The target was a peptidase S24/S26A/S26B/S26C domain-containing protein from Micromonosporaceae, possibly a single domain of it, with this sequence: MTIPADQDPDDELALPEALVGHGTLFALTVRGDSMIGAAIRDGDIVVVRRQQTADSGDIVAALVDGETTVAGYRVRDGRAELVPRNPAYDAIPGEGAEILGKVVSVVRRI

The starting binder was a nanobody of 118 residues, numbered here straight along its chain: QVQLVESGGGLVRPGGSLRLSCAASGSTDLIGVMGWYRQAPGKQRELVARISKRGSTEYADSVKGRFTISRDNAKNAVYLQMNSLKPEDTAVYYCNAEVYGLPVDDYWGQGTQVTVSS

Backbone model:
Amino acid sequence: MTIPADQDPDDELALPEALVGHGTLFALTVRGDSMIGAAIRDGDIVVVRRQQTADSGDIVAALVDGETTVAGYRVRDGRAELVPRNPAYDAIPGEGAEILGKVVSVVRRI
Amino acid sequence: QVQLVESGGGLVRPGGSLRLSCAASGSTDLIGVMGWYRQAPGKQRELVARISKRGSTEYADSVKGRFTISRDNAKNAVYLQMNSLKPEDTAVYYCNAEVYGLPVDDYWGQGTQVTVSS
Repeated sequence: MTIPADQDPDDELALPEALVGHGTLFALTVRGDSMIGAAIRDGDIVVVRRQQTADSGDIVAALVDGETTVAGYRVRDGRAELVPRNPAYDAIPGEGAEILGKVVSVVRRI
Repeated sequence: QVQLVESGGGLVRPGGSLRLSCAASGSTDLIGVMGWYRQAPGKQRELVARISKRGSTEYADSVKGRFTISRDNAKNAVYLQMNSLKPEDTAVYYCNAEVYGLPVDDYWGQGTQVTVSS
């Protein structure tokens, strides 16, 4: 199946459905090191299933202050928050963030 | 695996002070938020204070102005300075560490008893 890249809409990835699953998918290139605890590194491609909600424990793509961010999603004490998987970064309050989808796969060129 | 060892609990009179310490060992690279929770008999465990690796803090309303959390990132240790102690602070105090892997896991110490009594 062919998956559009979010940062360049003319770019597409051809990936097997067994790897990425079902649904409306898009891809993002990860910038920075905020997700290294989840083994997601700078330059990795994450495949995102479009959805507006997430479960606690999911990794999501979310829009925060106009920027697309990849982070863990957690509900703690009844409040949603985005938790980078790198302790050098603080959690982001979930109110004011828009969930774009759930990360379902990570692809890395070596 | 992360192991947490608390110390510093004990018996103190109202108005007194105690300092709790907690040291983490094991696979400590991804330790993020550390903190202190407490549980009194017959009550649910409740947050006392949390501190991020960058030093951002959160306190329960009942302890603000009396308790101070701090940490030493090089030692993977977290501390709770408890001043102006009240009988209602009596509880078992548990050290907590969040480890930022997949999934985020919470690790807990064995607890240390704090008793505030005349």

The site took in the target's strand residues Ile59, Arg74, Arg76, Glu81 and Val83, the loop residues Gly37 and Ala38, and a loop running from Pro84 to Ala91. It offered a mix of charged groups, nonpolar surface and backbone. All the structures and changes in binding that follow came from computation, and none was measured.

Each candidate was built on the best design so far, the reference, and judged against it. The first reference was the starting nanobody, which could not be placed on the target with confidence.

With Ser52Gly, in the binder's CDR2, predicted affinity for the target went down. Glycine removes a hydroxyl and loosens the backbone, and either might have been costly. Neither version had a reliable pose, though, so no particular contact could be blamed.

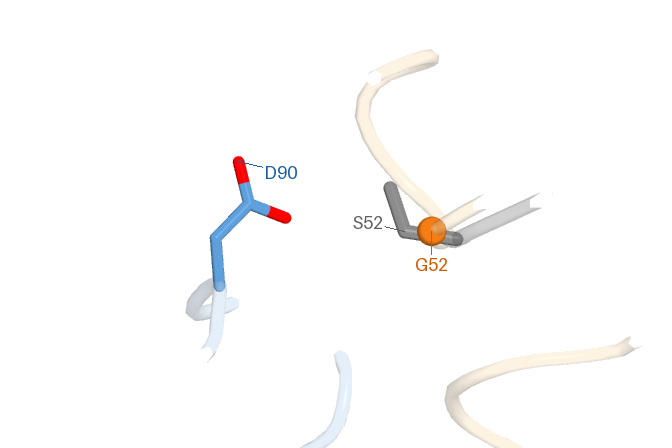
Ser52Gly beside target Asp90, with the old side chain in gray, the new one in orange and the target's residues in blue. Each close-up shows one of several predicted models, with close polar atoms joined by dashes; the discussion ignores those that don't recur across predictions.

Glu98Ile, in CDR3, was computed to be unfavorable for binding. It exchanged a negative charge for a branched hydrocarbon. At a site with several arginines, giving up an acid was a plausible liability, but there was no dependable model of the complex to check that against.

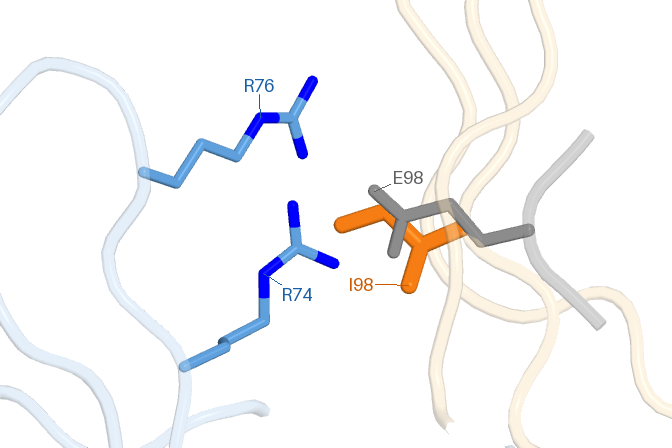
Glu98Ile with target Arg74 and Arg76.

Applied to this binder, Arg50Leu was predicted to be detrimental. This CDR2 substitution took away a positive charge, which might have seemed sensible opposite those same arginines. The binder's placement remained uncertain, and the decline went unexplained.

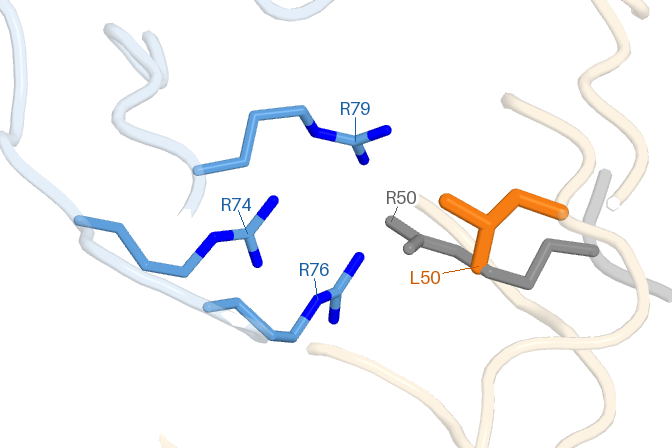
Arg50Leu with target Arg74, Arg76 and Arg79.

The Leu30Pro candidate engaged the target less strongly in the model than the reference did. Proline restricts the backbone and has less reach than leucine, which may have suited CDR1 poorly. There were no trustworthy contacts to compare.

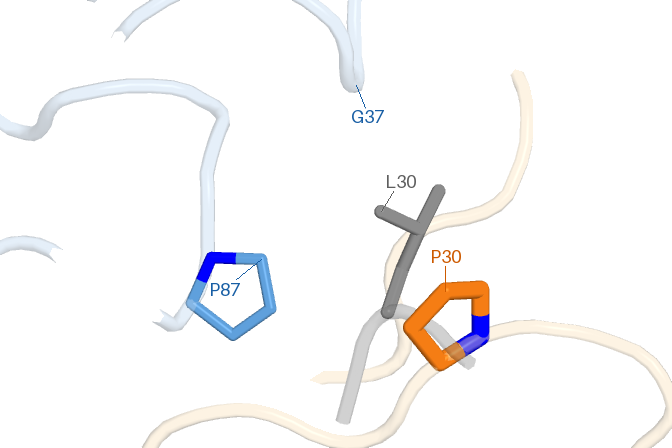
Leu30Pro with target Gly37 and Pro87.

The thing to know about Gly101Asp is that it weakened the predicted interaction. Glycine can adopt backbone angles that other residues find difficult, and aspartate brought both bulk and charge to this point in CDR3. With the pose still unresolved, those effects could not be separated.

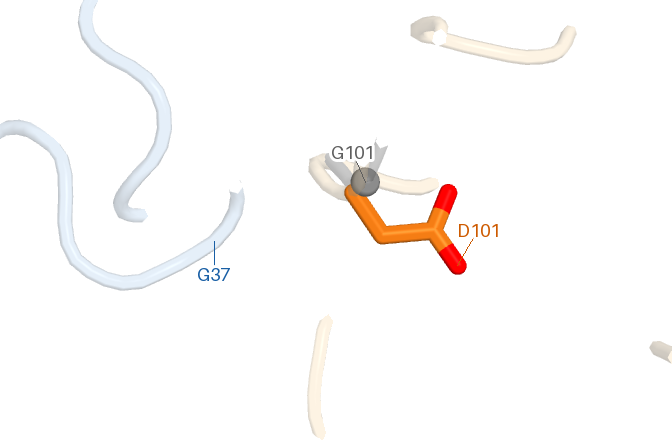
Gly101Asp with target Gly37.

For Tyr100Glu, the computed call was worse. A broad aromatic ring in CDR3 gave way to a flexible acid, and the binder again found no convincing position. Evidently, adding negative charge was not enough in itself, despite the target's arginines.

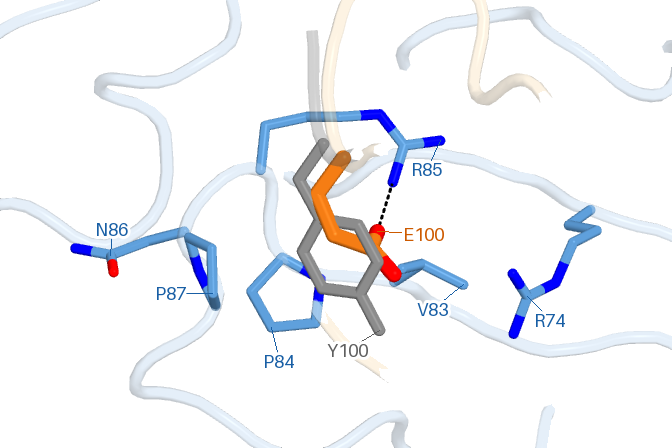
Tyr100Glu with target Arg74 and the stretch from Val83 to Pro87.

In the event of Leu30Ile, affinity was expected to fall. This was a conservative CDR1 substitution, keeping the size and greasiness of the side chain while moving its branch next to the backbone. Shape may have mattered, although no firm pose was available to show how.

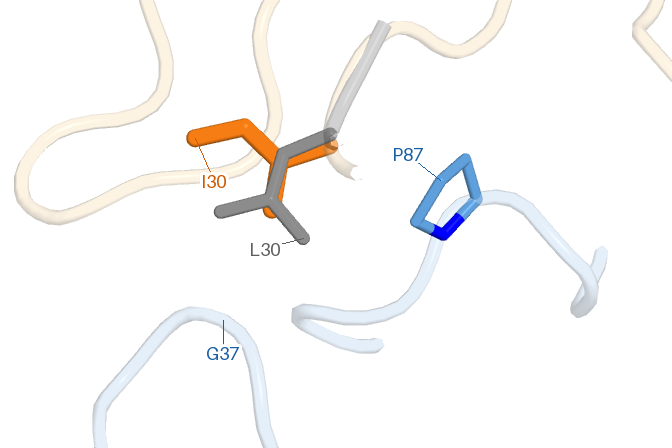
Leu30Ile with target Gly37 and Pro87.

Gly101Glu came out unfavorable in the prediction. Glutamate holds its charge farther from the backbone than aspartate does, yet the complex stayed ill defined. Both acids had now lost to glycine, suggesting that this CDR3 position disliked negative charge or needed to stay small and flexible.

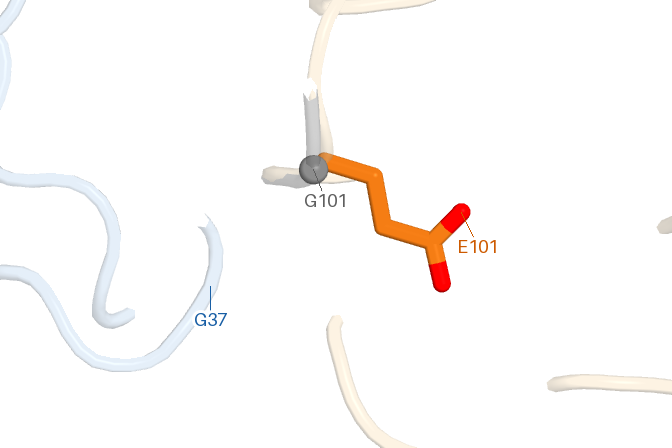
Gly101Glu with target Gly37.

Ser56Pro, back in CDR2, was predicted to be detrimental to binding. Proline removed both the hydroxyl and the backbone amide hydrogen, leaving the residue unable to donate a hydrogen bond. That was a possible cause, but neither binder docked clearly enough to confirm it.

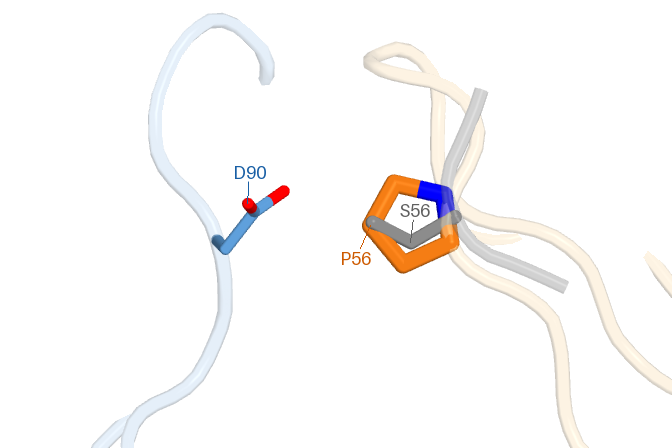
Ser56Pro with target Asp90.

The Tyr100Ser variant was modelled as engaging the target less strongly than the reference. Serine kept a hydroxyl and dropped the ring, and no reliable pose emerged. Taken with the glutamate result, this hinted that the ring was the useful part of the binder's Tyr100.

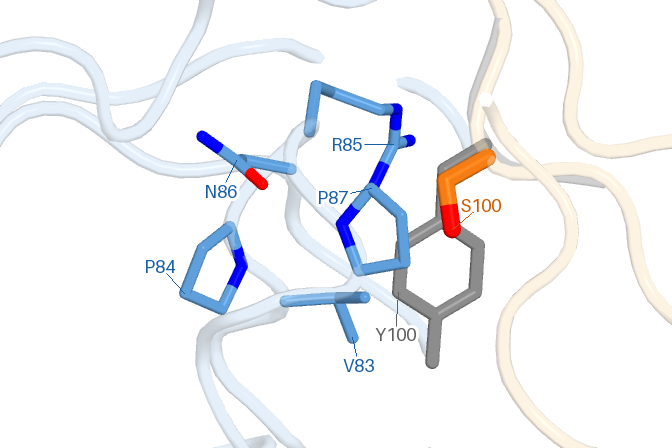
Tyr100Ser with target Val83, Pro84, Arg85, Asn86 and Pro87.

Leu30Phe left the predicted interaction about where it was. CDR1 appeared to tolerate a larger, aromatic side chain where proline and isoleucine had both cost something, but the placement was no clearer. With no gain on offer, the starting nanobody remained the reference.

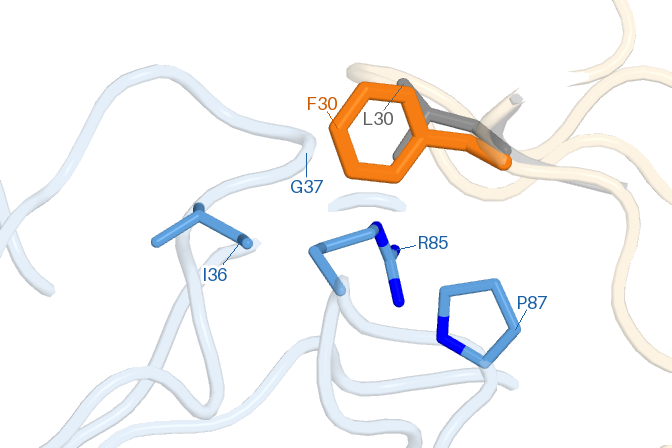
Leu30Phe with target Ile36, Gly37, Arg85 and Pro87.

For Ser56Thr, the computed call was better. The serine version had lacked a credible pose, but this one settled onto the target, with the binder's Thr56 hydrogen-bonded to target Asp90. In the same pose, the binder's Tyr100 lay against target Val83, Arg85 and Pro87.

Serine has a hydroxyl too, so the hydroxyl alone could not account for the gain. Threonine's extra methyl group restricts how the side chain sits, and it may have held the hydroxyl in a good position for the carboxylate. Ser56Thr was carried forward as the new reference.

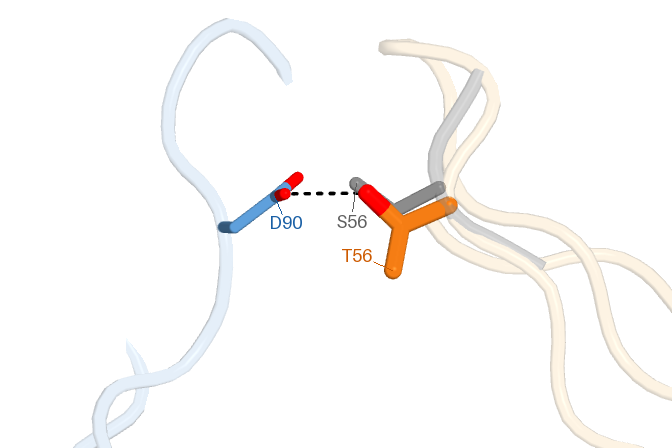
Ser56Thr with target Asp90.

With Tyr100Lys, predicted affinity dropped sharply. The tyrosine had been resting on target Val83, Arg85 and Pro87, and with lysine the whole pose became uncertain. Lysine has no flat face to lay on that surface, and it may also have been repelled by Arg85. Since an acid, a small polar residue and a base had all fared badly here, loss of the ring was the likeliest common cause.

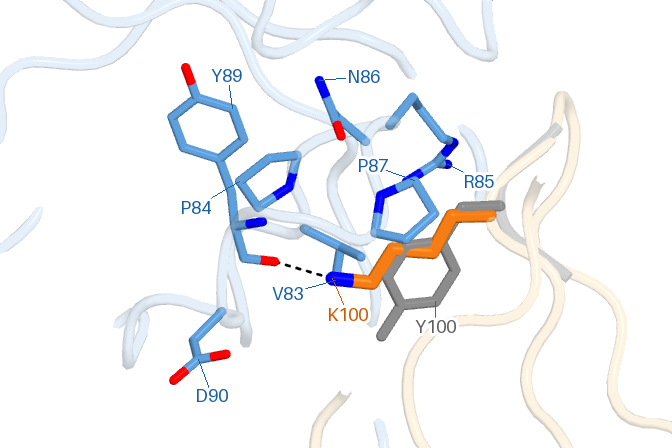
Tyr100Lys with target Val83 through Pro87, Tyr89 and Asp90.

Thr56Arg was unfavorable for modelled binding. On paper, arginine could have made a salt bridge with target Asp90. Instead, the threonine's hydrogen bond disappeared, and confidence in the pose went with it. The position seemed to call for a short hydrogen-bond donor, and arginine was probably too long and mobile. Thr56 stayed.

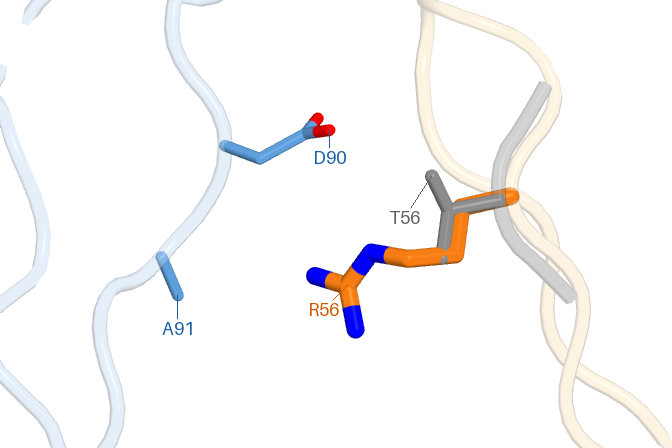
Thr56Arg with target Asp90 and Ala91.

Applied to the reference, Tyr100Trp was predicted to be highly beneficial. Tryptophan kept tyrosine's contacts with target Val83, Arg85 and Pro87 and extended them to Pro84 and Asn86, covering a continuous stretch of chain. Its larger double ring presumably buried more of that surface, as aromatic faces sit well against proline rings and the flanks of arginine side chains.

There were shifts elsewhere too: the binder's Arg54 came to rest against target Tyr89, while its Leu30 lost touch with target Pro87. This candidate, carrying both Thr56 and Trp100, became the reference.

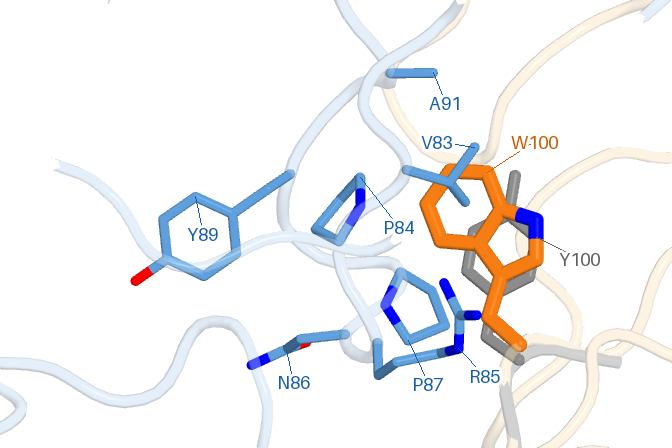
Tyr100Trp with target Val83 through Pro87, Tyr89 and Ala91.

The Leu102Pro variant engaged the target far less strongly than the reference, according to the prediction. In CDR3, Leu102 had nestled against target Ala38 and Ile59, whereas proline only grazed Gly37 and Arg85.

Some other changes looked attractive. The binder's Arg50 moved away from the like charge of target Arg74 and formed a salt bridge with target Glu81. Binder Leu30 regained target Pro87, and binder Glu98 leaned on target Arg74. These did not compensate. The lost nonpolar contact may have contributed, and proline may also have distorted the backbone just beyond Trp100. Leucine was kept.

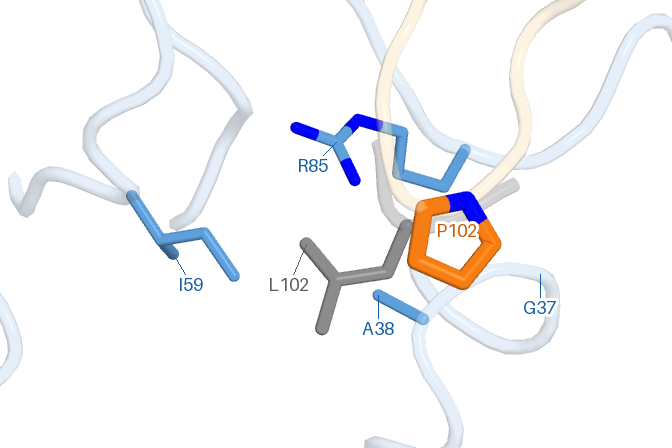
Leu102Pro with target Gly37, Ala38, Ile59 and Arg85.

The thing to know about Pro103Tyr is that it strengthened the predicted interaction. The proline in CDR3 had made no consistent contact, and the tyrosine merely brushed target Arg85, so the new ring explained little directly. The larger change was next door, where the binder's Leu102 gave up target Ala38 and Ile59 and gained a backbone hydrogen bond to Arg85.

Removing proline may have freed the loop to make that bond. The result also suggested that Leu102Pro had suffered from more than lost packing, since the same packing was lost here while the design improved. Pro103Tyr was carried forward.

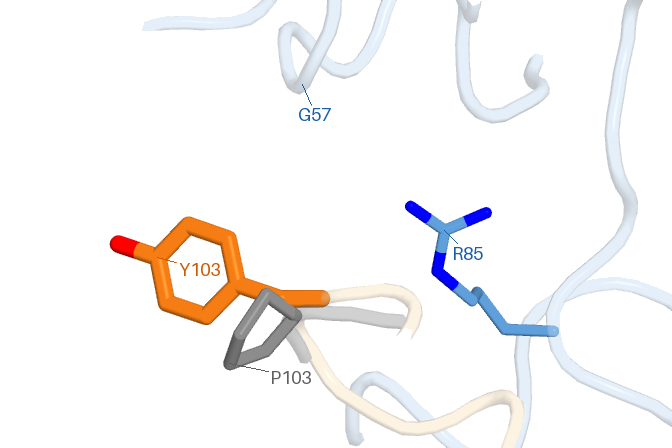
Pro103Tyr with target Gly57 and Arg85.

The best design overall combined Ser56Thr, Tyr100Trp and Pro103Tyr. It was predicted to bind far better than the starting nanobody, with a confidently modelled interface, and this was its sequence: QVQLVESGGGLVRPGGSLRLSCAASGSTDLIGVMGWYRQAPGKQRELVARISKRGTTEYADSVKGRFTISRDNAKNAVYLQMNSLKPEDTAVYYCNAEVWGLYVDDYWGQGTQVTVSS

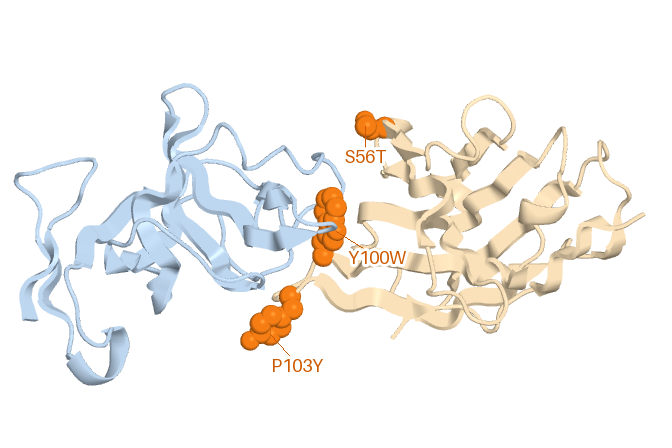
The whole final complex, with the target in pale blue, the binder in pale orange and the side chains that differ from the start as orange spheres.

What the predictions favored, above all, was a binder that held the target's stretch from Val83 to Asp90 with both CDR3 and CDR2. In CDR3, that meant a large aromatic at position 100, with tryptophan the best of those tried, spread over target Val83 through Pro87. Binder Gly101 and Leu102 then made backbone hydrogen bonds to target Arg85, apparently helped by having tyrosine in place of proline at 103.

In CDR2, the predictions favored short hydroxyl side chains, with Ser52 and Thr56 both hydrogen-bonded to target Asp90. Between them, binder Lys53 rested on target Pro87, while binder Arg54 lay along target Ala88, Tyr89 and Asp90 and hydrogen-bonded to the Ala88 backbone. Those two basic residues were never varied, so their individual worth was unknown.

Acids on the binder met the target's strand arginines, with salt bridges from Glu98 to Arg74 and from Glu58 to Arg76, though only Glu98 was tested. In CDR1, Leu30 touched target Gly37, and phenylalanine had done about as well there in the starting nanobody. Binder Arg50 remained close to the like charges of target Arg74 and Arg76, but it also packed against Arg76, and leucine had been no remedy when tried at the outset.

The predictions argued against small or charged residues at binder position 100, acids at 101, proline at 30, 56 or 102, isoleucine at 30 and arginine at 56. They also argued against stripping the hydroxyl from 52 or the charge from 98. Many of those comparisons came before there was a reliable pose, so the best-supported advice was to keep a broad ring on the target's Val83 to Pro87 surface, a threonine at its Asp90, and a CDR3 backbone free to reach its Arg85.